A tyrosine flanked by charged side chains marks the binding site on the target, an archaeal DUF5615 domain-containing protein. The site runs from the helix bearing this tyrosine to the strand at the end of the chain.

Target sequence: MLKFLVDECTGAKVSDALSKDGFSAEYVGRIMKGARDERVLQKALEEEKILITNDKDFGEIIYRKGKPHAGVILLRLEKDFPEDRISTIRSIIEELDRETLNQKFIVASEKGVRVRP

The starting design, a 92-residue minibinder: HIHIETPEEEKAFLIAATRLALRRATDPEDRRALEEMLRELEALPGGEIDADLRRRAYRLIFRGLERGGREEAIALAFDQLPDGSAAELEAQ

All structures and binding outcomes here are computed, not measured. Each mutant makes one or two changes to the binder and is compared with the template, the best design so far.

## Asparagine at 2

Is I2N a gain-of-affinity change? No, predicted affinity falls sharply. Binder Ile2 lies against target Glu95, Leu96 and Val113, whereas the mutant cannot be placed reliably. A polar amide probably suits this largely nonpolar patch poorly.

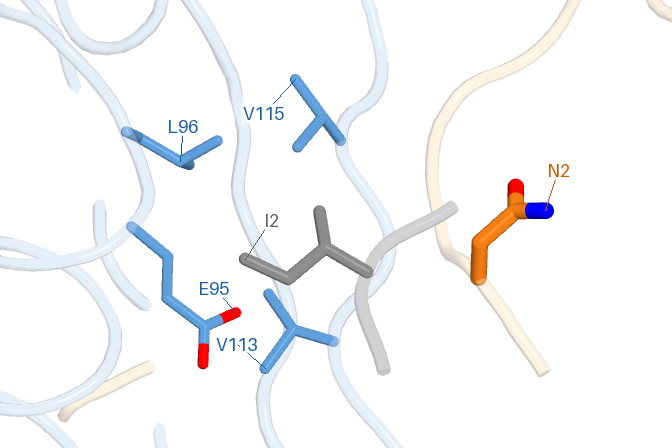
I2N overlaid on the template's pose, with the old side chain gray, the new one orange, and target Glu95, Leu96, Val113 and Val115 blue. Only one of the repeated predictions is pictured each time, with dashes for its possible hydrogen bonds; a bond that most other predictions lack is treated as absent in the text.

## Phenylalanine at 2, aspartate at 78

Is the I2F, F78D mutant a tighter or a looser binder than the template? Much looser, as modelled. The changes replace Ile2 on its nonpolar patch and Phe78, which only grazes target Glu60. No dependable pose emerges to show which change matters.

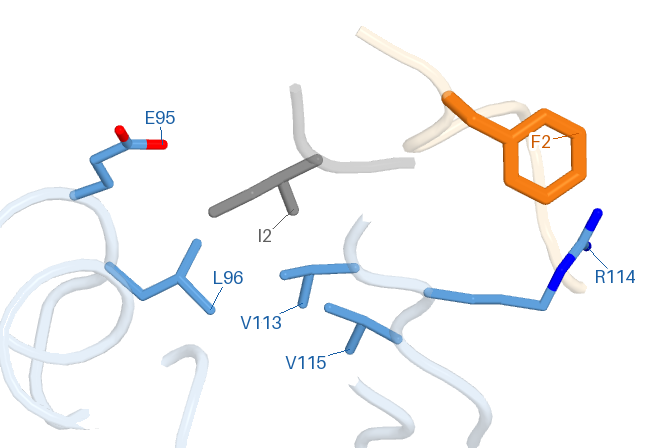
I2F overlaid on the template's pose, near target Glu95, Leu96 and Val113.

## Valine at 5, methionine at 55

Is the binder worse after E5V and R55M? No, it is predicted to bind better, and becomes the template. Val5 gives up glutamate's salt bridges to target Arg114 and Arg116 but keeps the backbone hydrogen bond with Val115. Binder position 55, previously without a steady partner, meets target Gly66, and binder Arg70 pairs with target Asp57. Either change could be responsible.

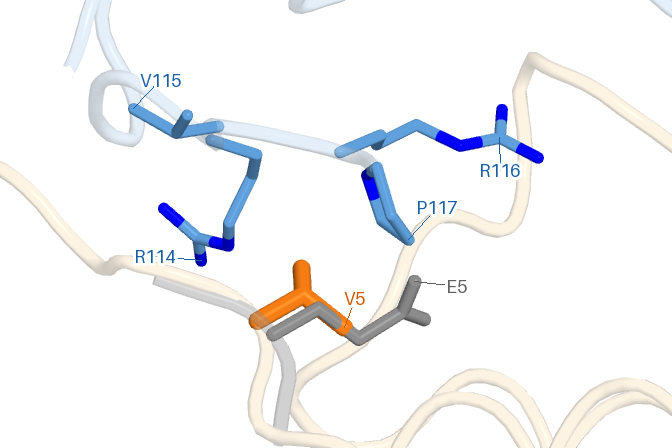
E5V beside target Arg114, Val115, Arg116 and Pro117.

## Valine at 77

Would the A77V mutant bind more weakly than the template, or more strongly? More strongly, by prediction, so the change is kept. Alanine and valine both just brush target Arg116, but binder Phe13 now rests against that arginine, suggesting an indirect benefit.

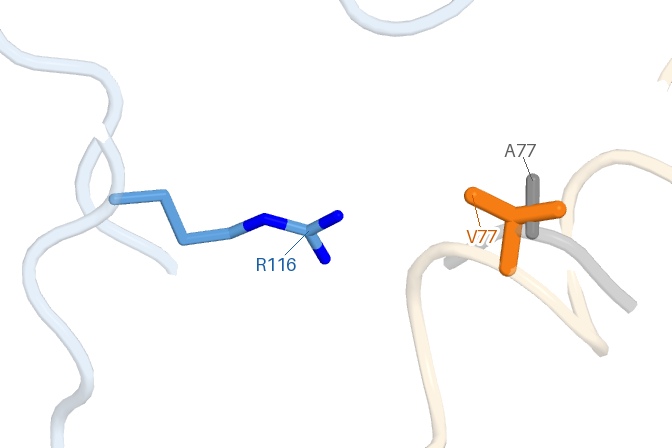
A77V near target Arg116.

## Valine at 78

Which word fits the F78V mutant's predicted binding, stronger or weaker? Stronger, and it becomes the template. Binder Phe78 lies against target Gly59, Tyr63 and Arg116; valine instead meets target Leu74 and Phe105, with a backbone hydrogen bond to Arg114. The smaller side chain seems to fit this hydrophobic spot well.

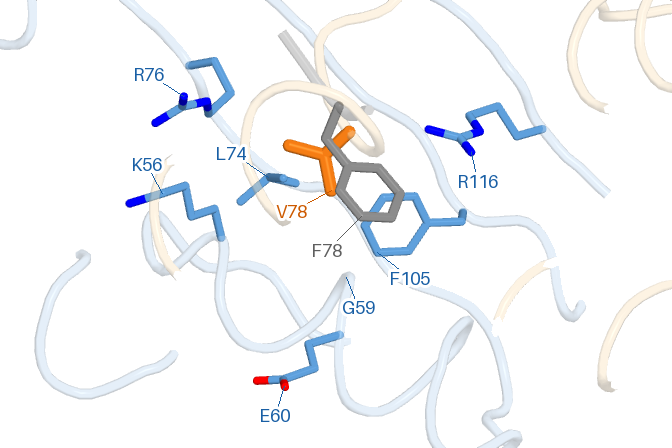
F78V among target Gly59, Leu74, Phe105 and Arg116.

## Glutamate at 62

How does the F62E mutant fare against the target? Far worse than the template, in the prediction. Binder Phe62 leans on target Glu60 and Arg64. Glutamate loses the former and forms a salt bridge with the latter, while binder Glu66 loses its own bridge to that arginine. The new charge pair apparently cannot replace the ring's broad contact.

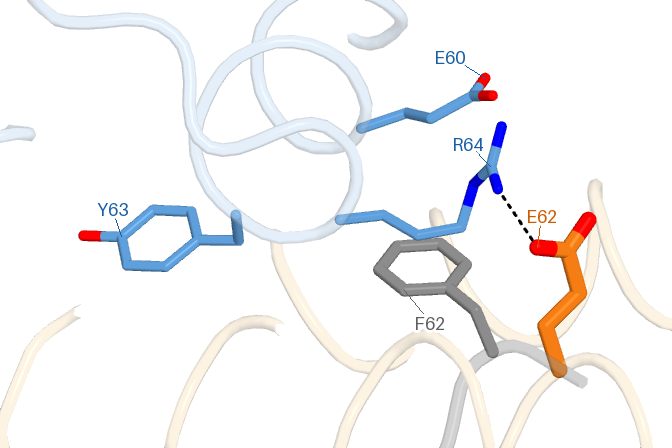
F62E beside target Glu60, Tyr63 and Arg64.

## Tyrosine at 2, tryptophan at 70

Do I2Y and R70W together raise affinity? No, computed affinity drops steeply, and the binder's placement becomes uncertain. The mutant replaces both the compact Ile2 and the arginine that pairs with target Asp57 and Glu60. Either loss might be enough.

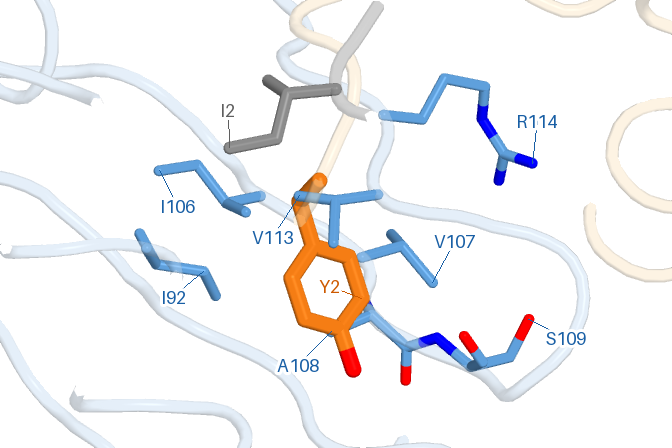
I2Y overlaid on the template's pose, near target Ile92, Val107 and Val113.

## Valine at 1

Relative to the template, is the H1V mutant tighter or looser? Neither; predicted affinity is about equal, and His1 stays. Both residues hydrogen-bond to target Val113 backbone to backbone, which probably leaves the side chain little to do.

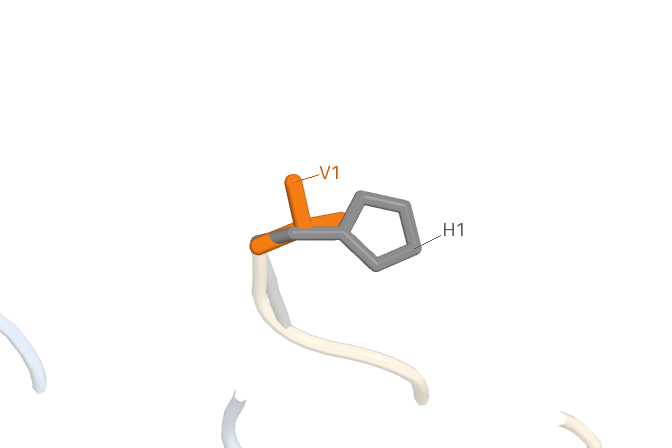
H1V, with no target residue close enough to draw.

## Lysine at 81

Is the binder worse after L81K? No, it is expected to bind about the same, and the template stands. Binder Leu81 touches target Lys111, while lysine only skims target Arg114. Binder Glu71 also loses its salt bridge to target Lys56, at little apparent cost.

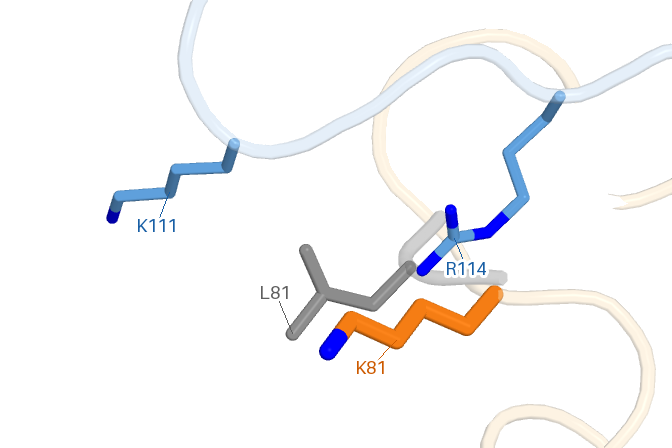
L81K near target Lys111 and Arg114.

## Isoleucine at 5, asparagine at 62

Would V5I with F62N weaken binding or strengthen it? The pair is predicted to weaken it greatly. Ile5 keeps most of valine's contacts but loses target Pro117. Asn62 leaves target Glu60 and hydrogen-bonds to the backbone of Tyr63. The binder shifts, and its Arg70 loses both salt bridges, which may contribute to the drop.

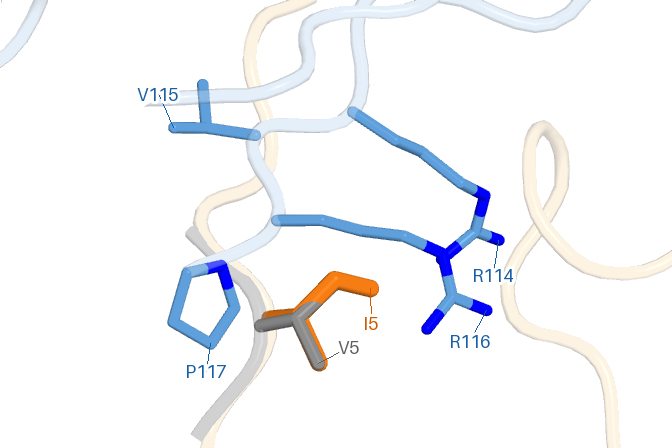
V5I beside target Arg114, Val115, Arg116 and Pro117.

## Glutamate at 78, glycine at 80

Stronger or weaker: which describes binding after V78E and Q80G? Much weaker, as computed. Glu78 gains a salt bridge with target Arg76 but loses valine's contact with Phe105, and Gly80 lacks glutamine's backbone hydrogen bond to target Arg114. Charge in a hydrophobic spot could be costly, as could a more flexible loop.

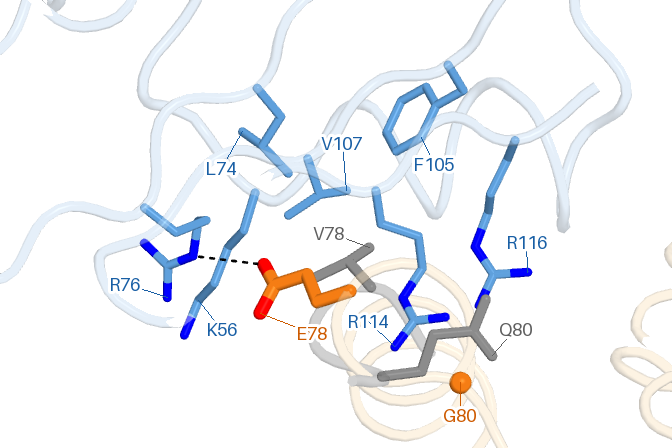
V78E and Q80G near target Leu74, Arg76, Phe105 and Arg114.

## Valine at 4, phenylalanine at 78

How does the I4V, V78F mutant compare with the template? Its predicted binding is far worse. Val4 touches target Val115 as isoleucine does, while Phe78 leaves target Leu74 and returns to Gly59, Tyr63 and Arg116. This agrees with the earlier preference for valine at 78, though I4V may contribute.

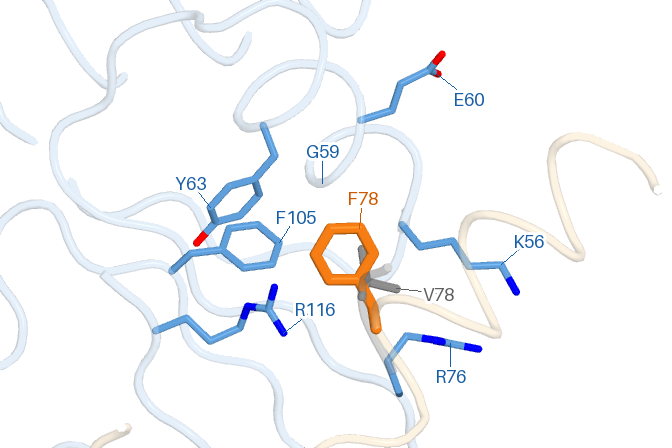
V78F among target Gly59, Tyr63, Phe105 and Arg116.

## Arginine at 55, phenylalanine at 58

Do M55R and Y58F bring a gain in affinity? Yes, predicted affinity improves, and both enter the template. Neither residue at binder position 55 has a steady partner here. Phe58 stays against target Tyr63 but lacks tyrosine's hydrogen bond to target Arg116. These contacts do not explain the gain.

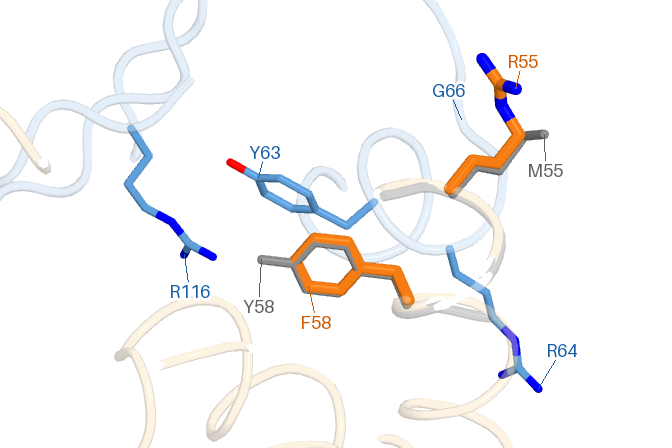
Y58F and M55R near target Tyr63, Arg64, Gly66 and Arg116.

## Phenylalanine at 1, leucine at 78

Does the H1F, V78L mutant hold the target more tightly or more loosely? Far more loosely, by prediction. Phe1 adds contacts with target Lys111 and Gly112, and Leu78 adds target Lys56, but binder Val5, Val77 and Gln80 lose contacts. Leucine may be too long here, although its effect is not isolated.

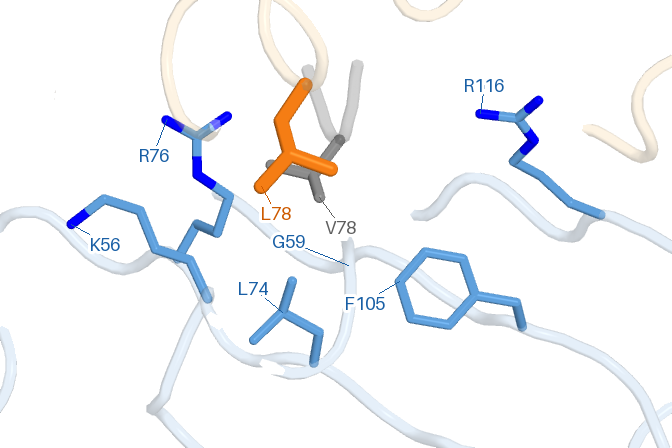
V78L among target Lys56, Leu74 and Phe105.

## Tyrosine at 58, serine at 70

Is the binder worse after F58Y and R70S? Yes, it is modelled as binding far worse. Tyr58 regains its hydrogen bond to target Arg116, but Ser70 loses arginine's salt bridges with target Asp57 and Glu60, and the pose moves. Short, neutral serine plausibly accounts for part of the loss.

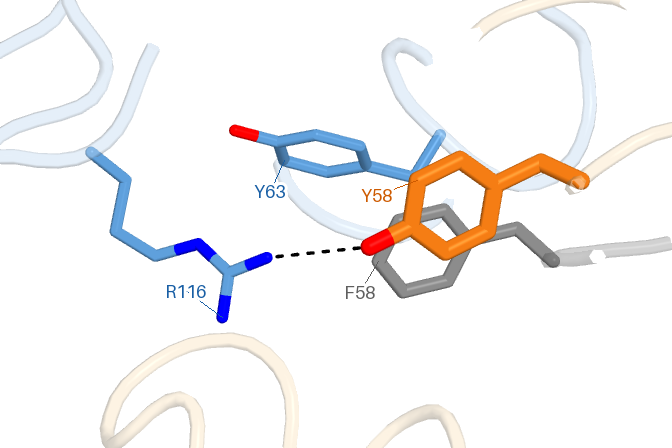
F58Y beside target Tyr63 and Arg116.

## Methionine at 3

Would the H3M mutant be a weaker or a stronger binder? Much weaker, the prediction says. Both residues make backbone hydrogen bonds with target Val113 and Val115, so the local contacts offer no explanation. Farther away, binder Glu66 loses its salt bridge with target Arg64.

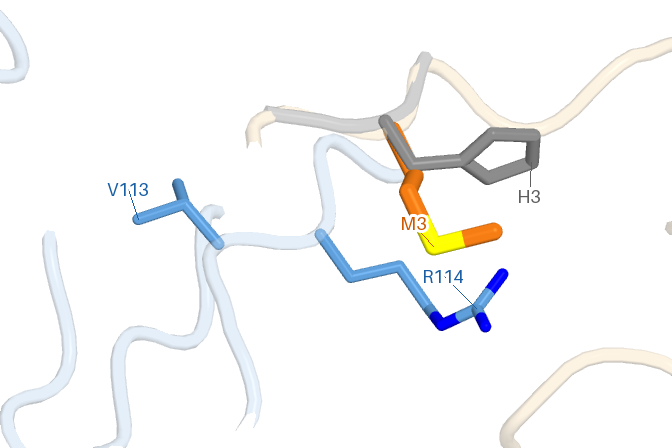
H3M beside target Val113 and Arg114.

## Tryptophan at 78

Which word suits binding after V78W, stronger or weaker? Weaker, by a large computed margin. Tryptophan trades valine's place at target Leu74 and Phe105 for Gly59, Glu60 and Tyr63. The binder shifts, and its Arg70 parts from target Asp57. The ring is probably too bulky for valine's niche.

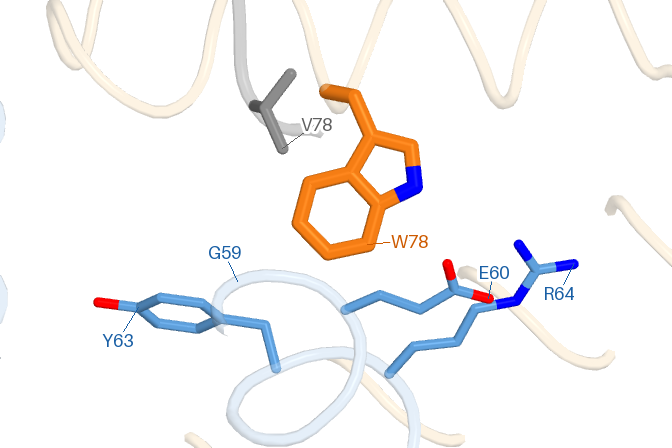
V78W near target Gly59, Glu60 and Tyr63, with the template overlaid on the new pose.

## Leucine at 74

How does the I74L mutant fare beside the template? It is predicted to fare worse. Leucine keeps isoleucine's contacts with target Lys56 and Glu60 and adds Gly59, but binder Glu71 and Ala75 no longer rest on that lysine, and binder Val78 leaves target Leu74. The different branching may unsettle its neighbors.

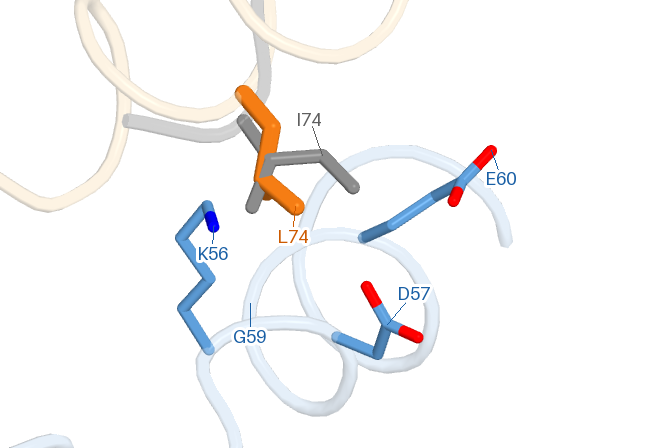
I74L among target Lys56, Asp57, Gly59 and Glu60.

## Asparagine at 5, glutamine at 62

Do V5N and F62Q improve affinity? No, they greatly reduce predicted affinity. Asn5 loses valine's backbone hydrogen bond with target Val115, and Gln62 only grazes target Tyr63 and Arg64, where phenylalanine makes full contact. The pose shifts, and either polar replacement could be the cause.

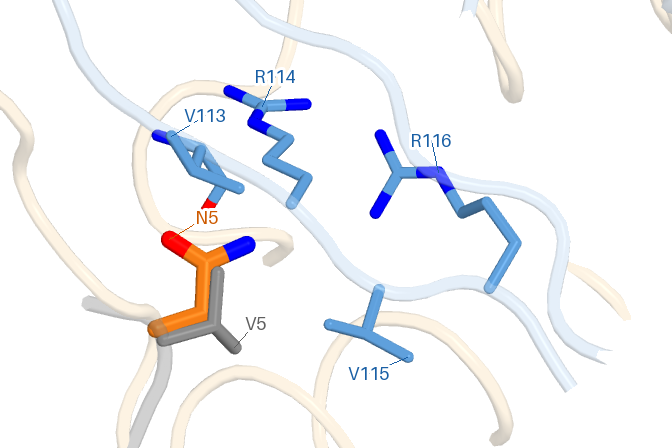
V5N near target Arg114, Val115 and Arg116, with the template overlaid on the new pose.

## What the target wants

The best design carries E5V, Y58F, A77V and F78V, with position 55 back to arginine, and is predicted to bind far better than the start.

Its sequence: HIHIVTPEEEKAFLIAATRLALRRATDPEDRRALEEMLRELEALPGGEIDADLRRRAFRLIFRGLERGGREEAIALVVDQLPDGSAAELEAQ

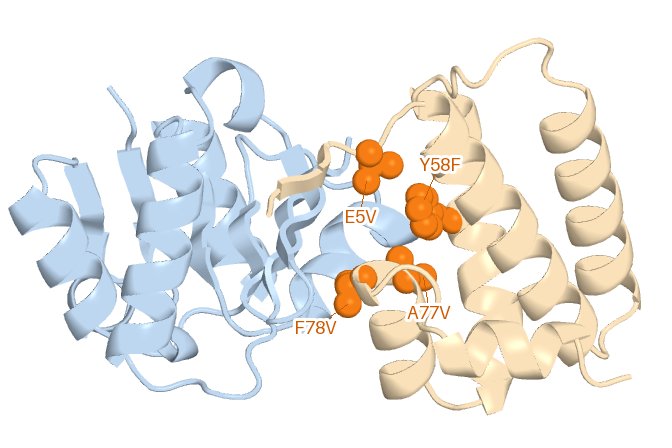
The final complex, with the target pale blue, the binder pale orange and side chains that differ from the start as orange spheres.

The predictions favor a binder whose first five residues run along the target's last strand, pairing backbones with target Val113 and Val115. Isoleucine suits binder position 2, histidine position 3 and valine position 5.

Against the target helix, they favor phenylalanines at binder positions 58 and 62, covering target Tyr63 and Arg64. Complementary charges surround them: binder Glu66 meets target Arg64, and binder Arg70 meets target Asp57 and Glu60. Beta-branched hydrophobic residues do best at binder positions 74, 77 and 78, with Val78 fitting against target Leu74 and Phe105.

They disfavor bulk or negative charge at binder position 78, polar residues at 62, asparagine or aromatic rings at 2, and the loss of arginine at 70, though several of these warnings rest on paired changes. An added salt bridge or hydrogen bond does not by itself ensure better predicted binding.